The starting design was an 84-residue helical minibinder against a DUF1993 domain-containing protein, and the model could not place it on that target with any certainty. All the structures and binding outcomes here came from prediction, not from lab measurement.

Target sequence: MAISLYDASIPSYIQALGAASAILKKAETWAAERKIDASVLINARLAPDMLPLKRQIQIATDGAKGVGARLSQSENPRYEDNEETFDDLQARIAKTVAFLKGLDKAAFDGSETRPISLQLGPNKVEFPTGTAYVTGFATANFFFHIAATYMILRENGLDIGKRDYIGAQL

Starting binder: DKDVDSMSDEELFTRAAYMMLRAIRLYKKAKSGSKDITELYFEIWIYYREFKRKAFKGDTKAAKKAFRKMREYLEKFEEAIKNQ

Predicted structure:
Amino acid sequence: MAISLYDASIPSYIQALGAASAILKKAETWAAERKIDASVLINARLAPDMLPLKRQIQIATDGAKGVGARLSQSENPRYEDNEETFDDLQARIAKTVAFLKGLDKAAFDGSETRPISLQLGPNKVEFPTGTAYVTGFATANFFFHIAATYMILRENGLDIGKRDYIGAQL
Amino acid sequence: DKDVDSMSDEELFTRAAYMMLRAIRLYKKAKSGSKDITELYFEIWIYYREFKRKAFKGDTKAAKKAFRKMREYLEKFEEAIKNQ
């Protein structure tokens, strides 16, 4: 039995976004307890030429909602990239999760073989099928940014581990 | 140097983070084609990471030493940008 593209993407993206939200809450509490300005963590980077924490969340949420919108043929919500606080990042995650939870699983029928096109910066990228889109690019890109979120905060001293990144009861 | 010795661990951490954010901002403005500027920029980062590593271990003396090296490289970096 083949797994649907809905089942191969949306539930795991929602779980990972929930895990990221929990990690961000720990980061906010940790910073407050130590009297560290929240902007220190929000603008922190894993390497000096890598994107800061806020951009990791922005890109991860854009990736998740993009998969949901493209595979279900729904309107893809447009978000401004203007987050500056933990509350802003939480709001972005929350509206992304709400959008994903509102998608109809049945609307994903046929997406496995349908061509997918998207704009990645200056480049228009085309995938011959939704399967190629999800399995060859979208999931890897999404989890890259979720993992970067975890790693930036762990490197700064948060007491988080693999279970926090996964987010499931194990 | 005396100001570093008097800082709390939290003050040092916040100050080091702001120094690194300043370096990032300056590097973005300073076109990345210069080898010398790029090398100084990454030295700031190396000592920032060493500072955090030593601070998390509770090695305050080594953390302050790394902080001073970070500041030294930030000053060299700012001077190099000024002379660009």

Each variant was built on the baseline, meaning the best design up to that point, and compared with it. All changes are to the binder.

Phe13Trp + Ala17Leu + Ile24Arg gave a poorer predicted binder. It enlarged three side chains on helix 1 and added a positive charge, but neither design docked reliably, so there were no contacts to explain the result.

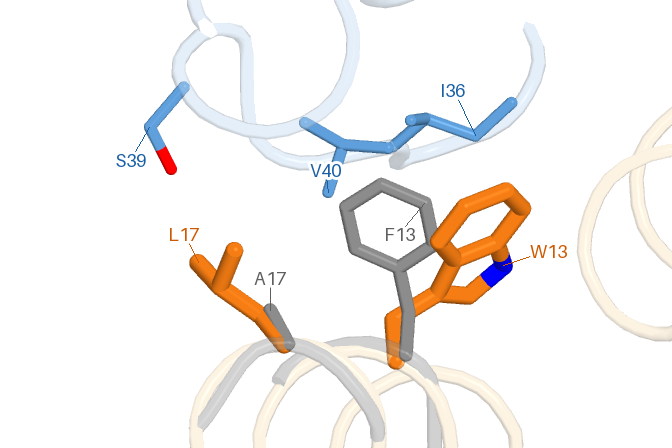
Phe13Trp and Ala17Leu near target Ile36, Ser39 and Val40, with the old binder overlaid on the new pose (old side chains gray, new ones orange, target residues blue). Throughout, dashed lines are the polar contacts of just the one model drawn; some don't hold up in repeat predictions, and the text doesn't count them.

Phe13Tyr + Lys28Glu + Trp45Glu was inferior by the score. It added a hydroxyl and an acid on helix 1, and swapped a large aromatic for an acid on helix 2. The binder's position stayed uncertain.

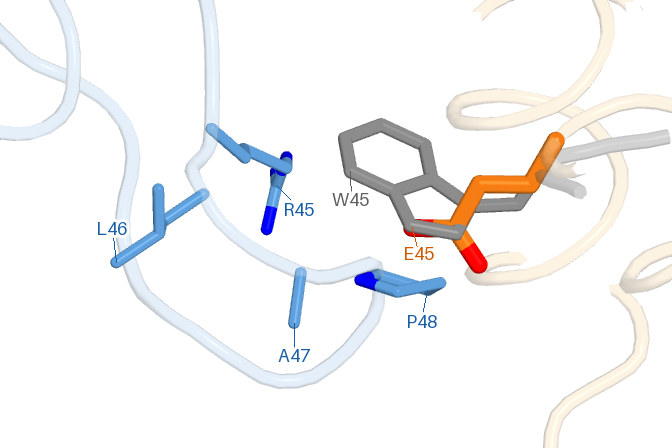
Trp45Glu with target Arg45, Leu46, Ala47 and Pro48.

With Phe13Leu + Tyr18Phe + Lys52His, predicted binding was poorer. Helix 1 lost a ring and a hydroxyl, and helix 2 a lysine, without any dependable interface appearing.

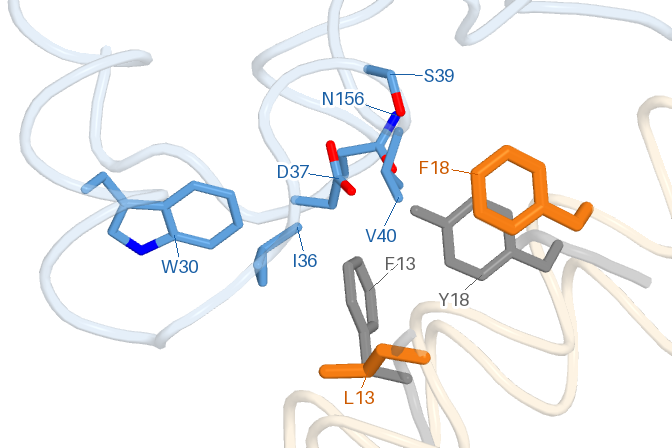
Phe13Leu and Tyr18Phe with target Trp30, Ile36, Asp37, Ser39, Val40 and Asn156.

Glu10Lys + Ala17Val + Arg49His scored as inferior. A charge reversal and a branched side chain on helix 1, plus a shorter residue on helix 2, left the docking unresolved.

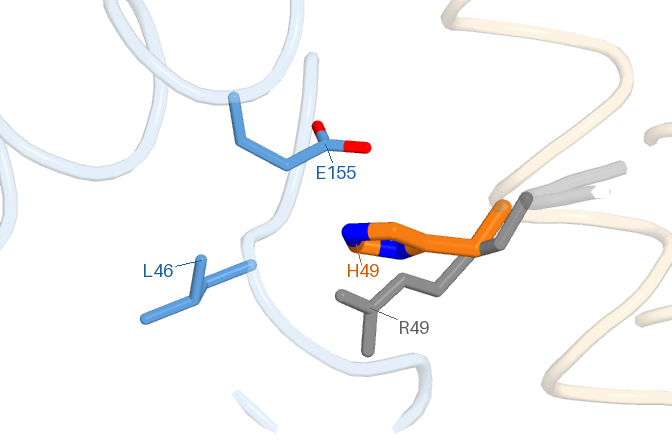
Arg49His with target Leu46 and Glu155.

Glu10Tyr + Thr14Ser + Tyr48Arg was a poorer predicted binder. These changes to both helices made the design more positive, but gave no trustworthy contacts to interpret.

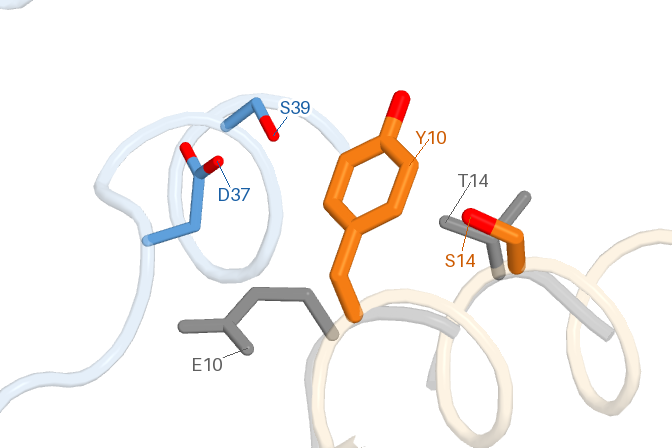
Glu10Tyr and Thr14Ser near target Asp37 and Ser39, with the old binder overlaid on the new pose.

Glu10Pro + Thr14Asn + Trp45His was superior by the score and became the baseline. The binder now had a well-defined position. Pro10, near the start of helix 1, rested against target Arg34 and Lys35. Asn14 lay against target Ile36 and Asp37, hydrogen bonding to both the side chain and backbone of Asp37. On helix 2, His45 met target Pro48.

Proline is well tolerated in a helix's first turn, and asparagine can both donate and accept hydrogen bonds, which suits an exposed loop. Either could have helped, as could the smaller ring at 45, but the three were not tested separately.

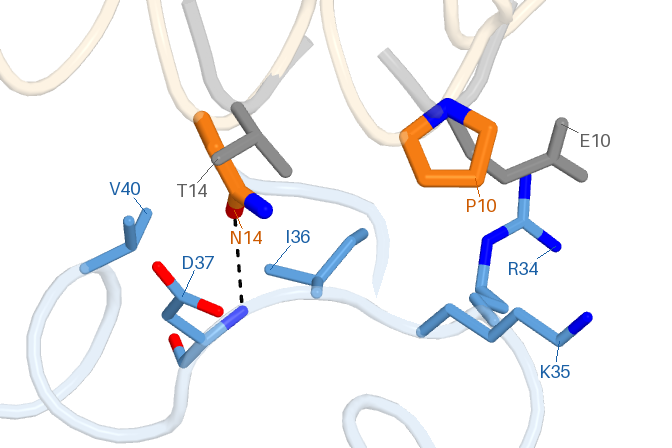
Thr14Asn and Glu10Pro with target Arg34, Lys35, Ile36, Asp37 and Val40.

Tyr18Ile + Leu21Ser made a poorer predicted binder. On helix 1, Tyr18 had hydrogen bonded to target Asp37 and Ser39 while covering Val40, and Leu21 had leaned on target Asn43. Neither shorter replacement kept a stable contact, and binder Phe13 also lost Val40. Helix 2 gained contacts, including a hydrogen bond from Lys52 to target Asn156, but apparently too little to compensate.

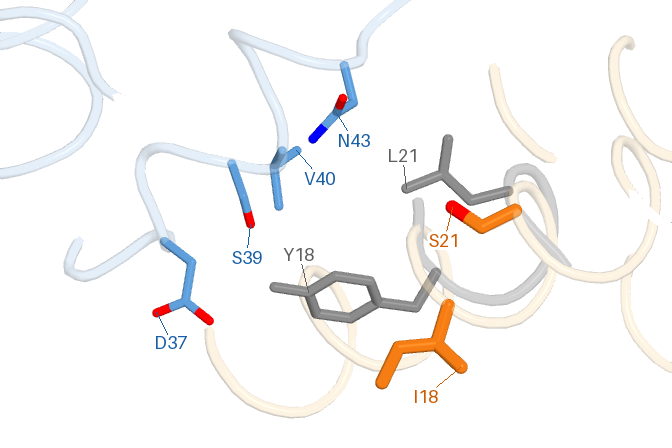
Tyr18Ile and Leu21Ser with target Asp37, Ser39, Val40 and Asn43.

Pro10Ser + Ile24Trp was far inferior by the score, and the docking became unreliable again. Pro10 had touched target Arg34 and Lys35, and Ile24, further along helix 1, target Arg45. Losing the rigid proline or crowding the interface with tryptophan could each be responsible.

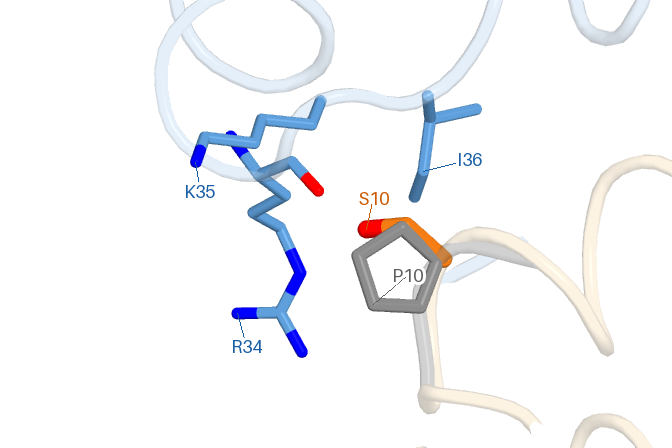
Pro10Ser with target Arg34, Lys35 and Ile36, the variant overlaid on the earlier design's pose.

For Tyr41Trp + Arg49Ser, both on helix 2, predicted binding was poorer. Tyr41 had sat against target Pro48 and hydrogen bonded to its backbone, whereas tryptophan kept only the packing. Ser49 lost arginine's marginal contact with target Glu155. Binder Met20 and His45 gained contacts with target Pro48 and Ala47, respectively. Extra bulk at 41 or the lost positive charge at 49 may have outweighed these.

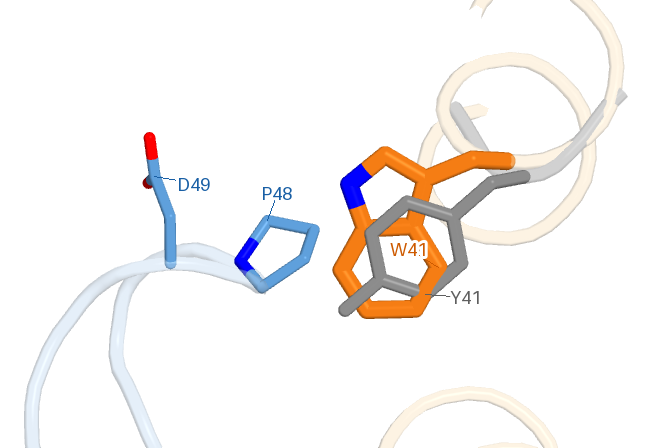
Tyr41Trp with target Pro48 and Asp49.

Pro10Glu + Phe42Leu was a much poorer predicted binder, with no dependable placement. It restored the original glutamate beside target Arg34 and Lys35, and removed a helix 2 ring that had lain against target Pro48. Nearby opposite charges evidently did not rescue it, though the loss cannot be assigned to either change alone.

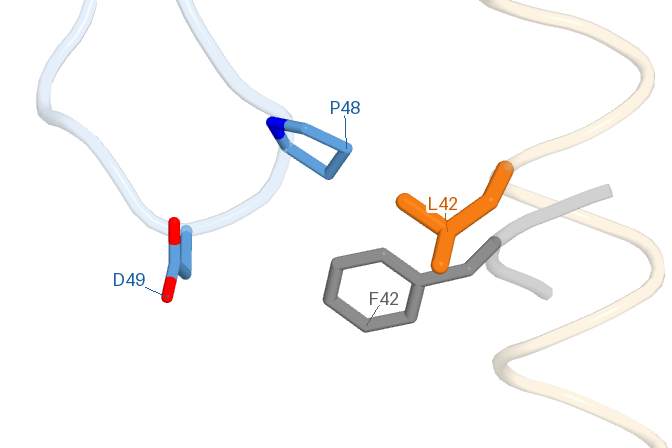
Phe42Leu with target Pro48 and Asp49.

Phe42Trp + Arg49Lys came out superior by the score and was carried forward. Trp42 kept the contact with target Pro48 and extended to Asp49, while binder Met20 and Ile24 also reached Pro48. Lys49, like the arginine before it, only grazed target Glu155. Aromatic faces pair well with proline rings, so broader coverage of this loop is a plausible explanation, although a contribution from lysine cannot be excluded.

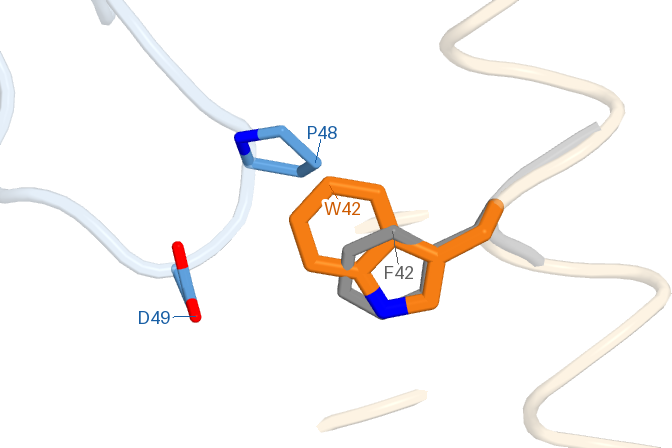
Phe42Trp with target Pro48 and Asp49.

Ile24Ala + Tyr41His + Tyr48Ile proved inferior by the score. Ile24 had contacted target Arg45 and Pro48, but alanine only brushed Arg45. His41 still met Pro48, and Ile48 on helix 2 lost tyrosine's faint contact with target Asn156. Binder Met20 left Pro48 and Trp42 left Asp49. Trp42 and His45 gained target Ala47, and His45 hydrogen bonded to the backbone of target Leu46, but thinner nonpolar cover around Pro48 may have mattered more.

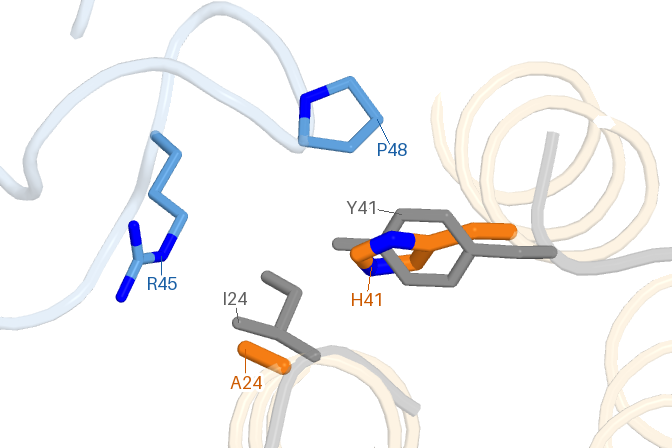
Ile24Ala and Tyr41His with target Arg45 and Pro48.

Phe13Tyr + Lys52Asn gave a far poorer predicted binder that no longer docked convincingly. Phe13 had nestled against target Ile36 and Val40, where an added hydroxyl could be costly to bury. Lys52 had formed a salt bridge with target Glu155, which neutral asparagine cannot do. Either change might account for the drop.

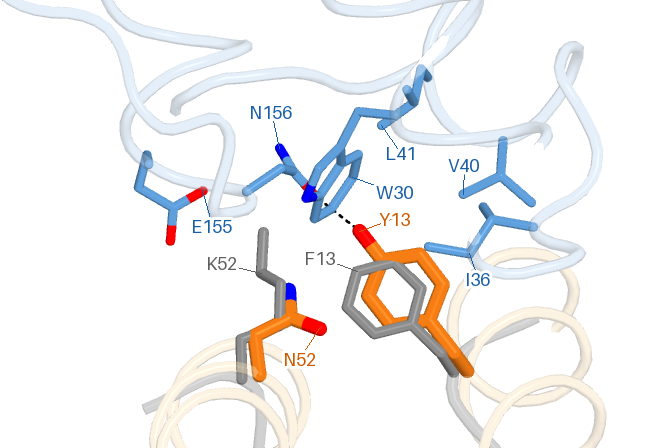
Phe13Tyr and Lys52Asn with target Trp30, Ile36, Val40, Leu41, Glu155 and Asn156.

Ser6Asp + Tyr41Leu was far superior by the score and became the baseline. Position 6, in the loop before helix 1, had no lasting target contact as either residue. Leu41 touched target Pro48, as tyrosine had, the tyrosine's hydrogen bond being already absent from the preceding baseline. Binder Trp42 gained target Ala47, while Met20 lost Pro48.

These small shifts do not explain so large a gain. A compact, nonpolar leucine may fit beside the proline better than a ring, or Asp6 may act indirectly on the start of the helix.

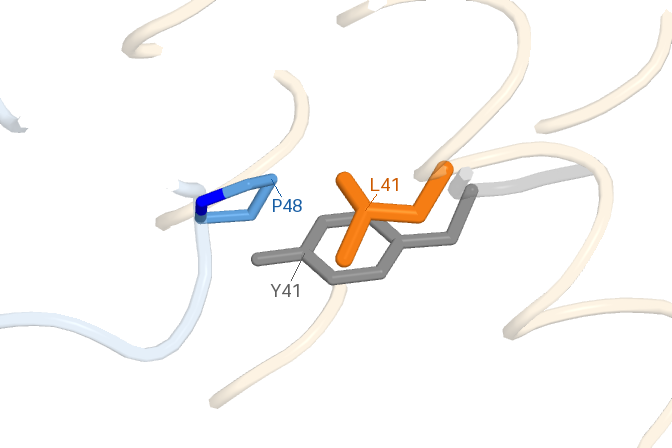
Tyr41Leu with target Pro48.

With Pro10Leu + Asn14Gly, predicted binding was much poorer. Pro10's contact with target Lys35 disappeared, as did Asn14's packing and its hydrogen bonds to the backbone of target Lys35 and Asp37. The binder shifted, with Ala17 leaving target Val40 and Tyr18 leaving Asp37, while Lys49 and Phe56 settled against target Glu155 and Trp30. Glycine has no side chain and tends to destabilize helices, so helix 1 probably lost an anchor, though the proline's removal may share the blame.

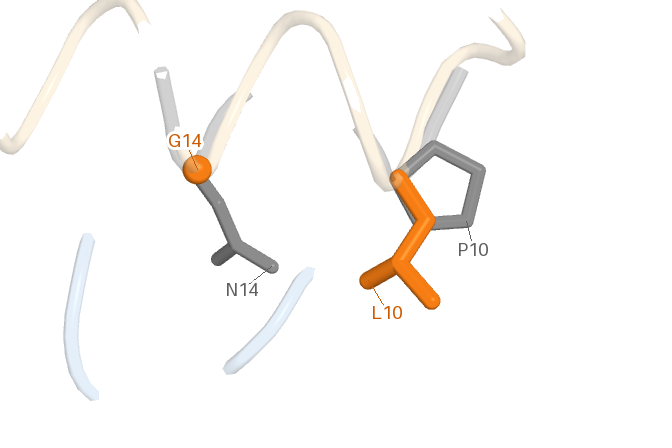
Asn14Gly and Pro10Leu, with the old binder overlaid on the new pose and no target residue close enough to draw.

Leu21His + Lys28Glu was about level by the score, so the baseline stayed. His21 kept target Asn43 and added Val40. At position 28 on helix 1, a like-charge encounter with target Arg45 became a salt bridge. That sounds favorable, but exposed salt bridges often contribute little, or the two changes may have offset each other.

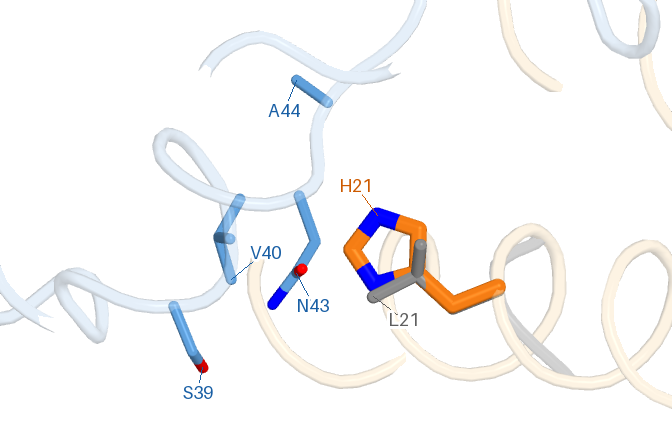
Leu21His with target Ser39, Val40, Asn43 and Ala44.

The best design overall carried Ser6Asp + Glu10Pro + Thr14Asn + Tyr41Leu + Phe42Trp + Trp45His + Arg49Lys. It was a far better predicted binder than the start, with a confidently modelled interface.

Final binder: DKDVDDMSDPELFNRAAYMMLRAIRLYKKAKSGSKDITELLWEIHIYYKEFKRKAFKGDTKAAKKAFRKMREYLEKFEEAIKNQ

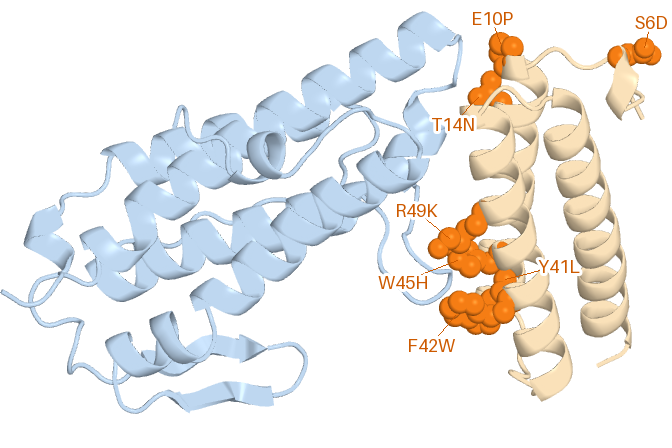
The whole final complex, with the target pale blue, the binder pale orange and side chains that differ from the start as orange spheres.

The predictions favored a binder that held three patches of this target, with the caveat that every change was tested in combination. Along target Lys35 to Asn43, helix 1 did best with proline at 10, a hydrogen-bonding asparagine at 14, and a tyrosine at 18 reaching Asp37 and Ser39. Nonpolar Phe13 and Ala17 covered target Val40, and either leucine or histidine at 21 met Asn43.

Around target Pro48, the favored binder residues were medium-sized hydrophobics at 24 and 41, a broad aromatic at 42 and histidine at 45. At the third patch, positively charged binder Lys52 paired with target Glu155 and Asn156, while Phe56 rested on Gly157.

The predictions argued against replacing binder Pro10, stripping the hydrogen-bonding groups from 14 or 18, or neutralizing 52. Variants with tyrosine at 13, a very small or very large residue at 24, tryptophan or histidine at 41, or leucine at 42 also fared worse. Pairing position 28 with target Arg45 brought no clear predicted benefit.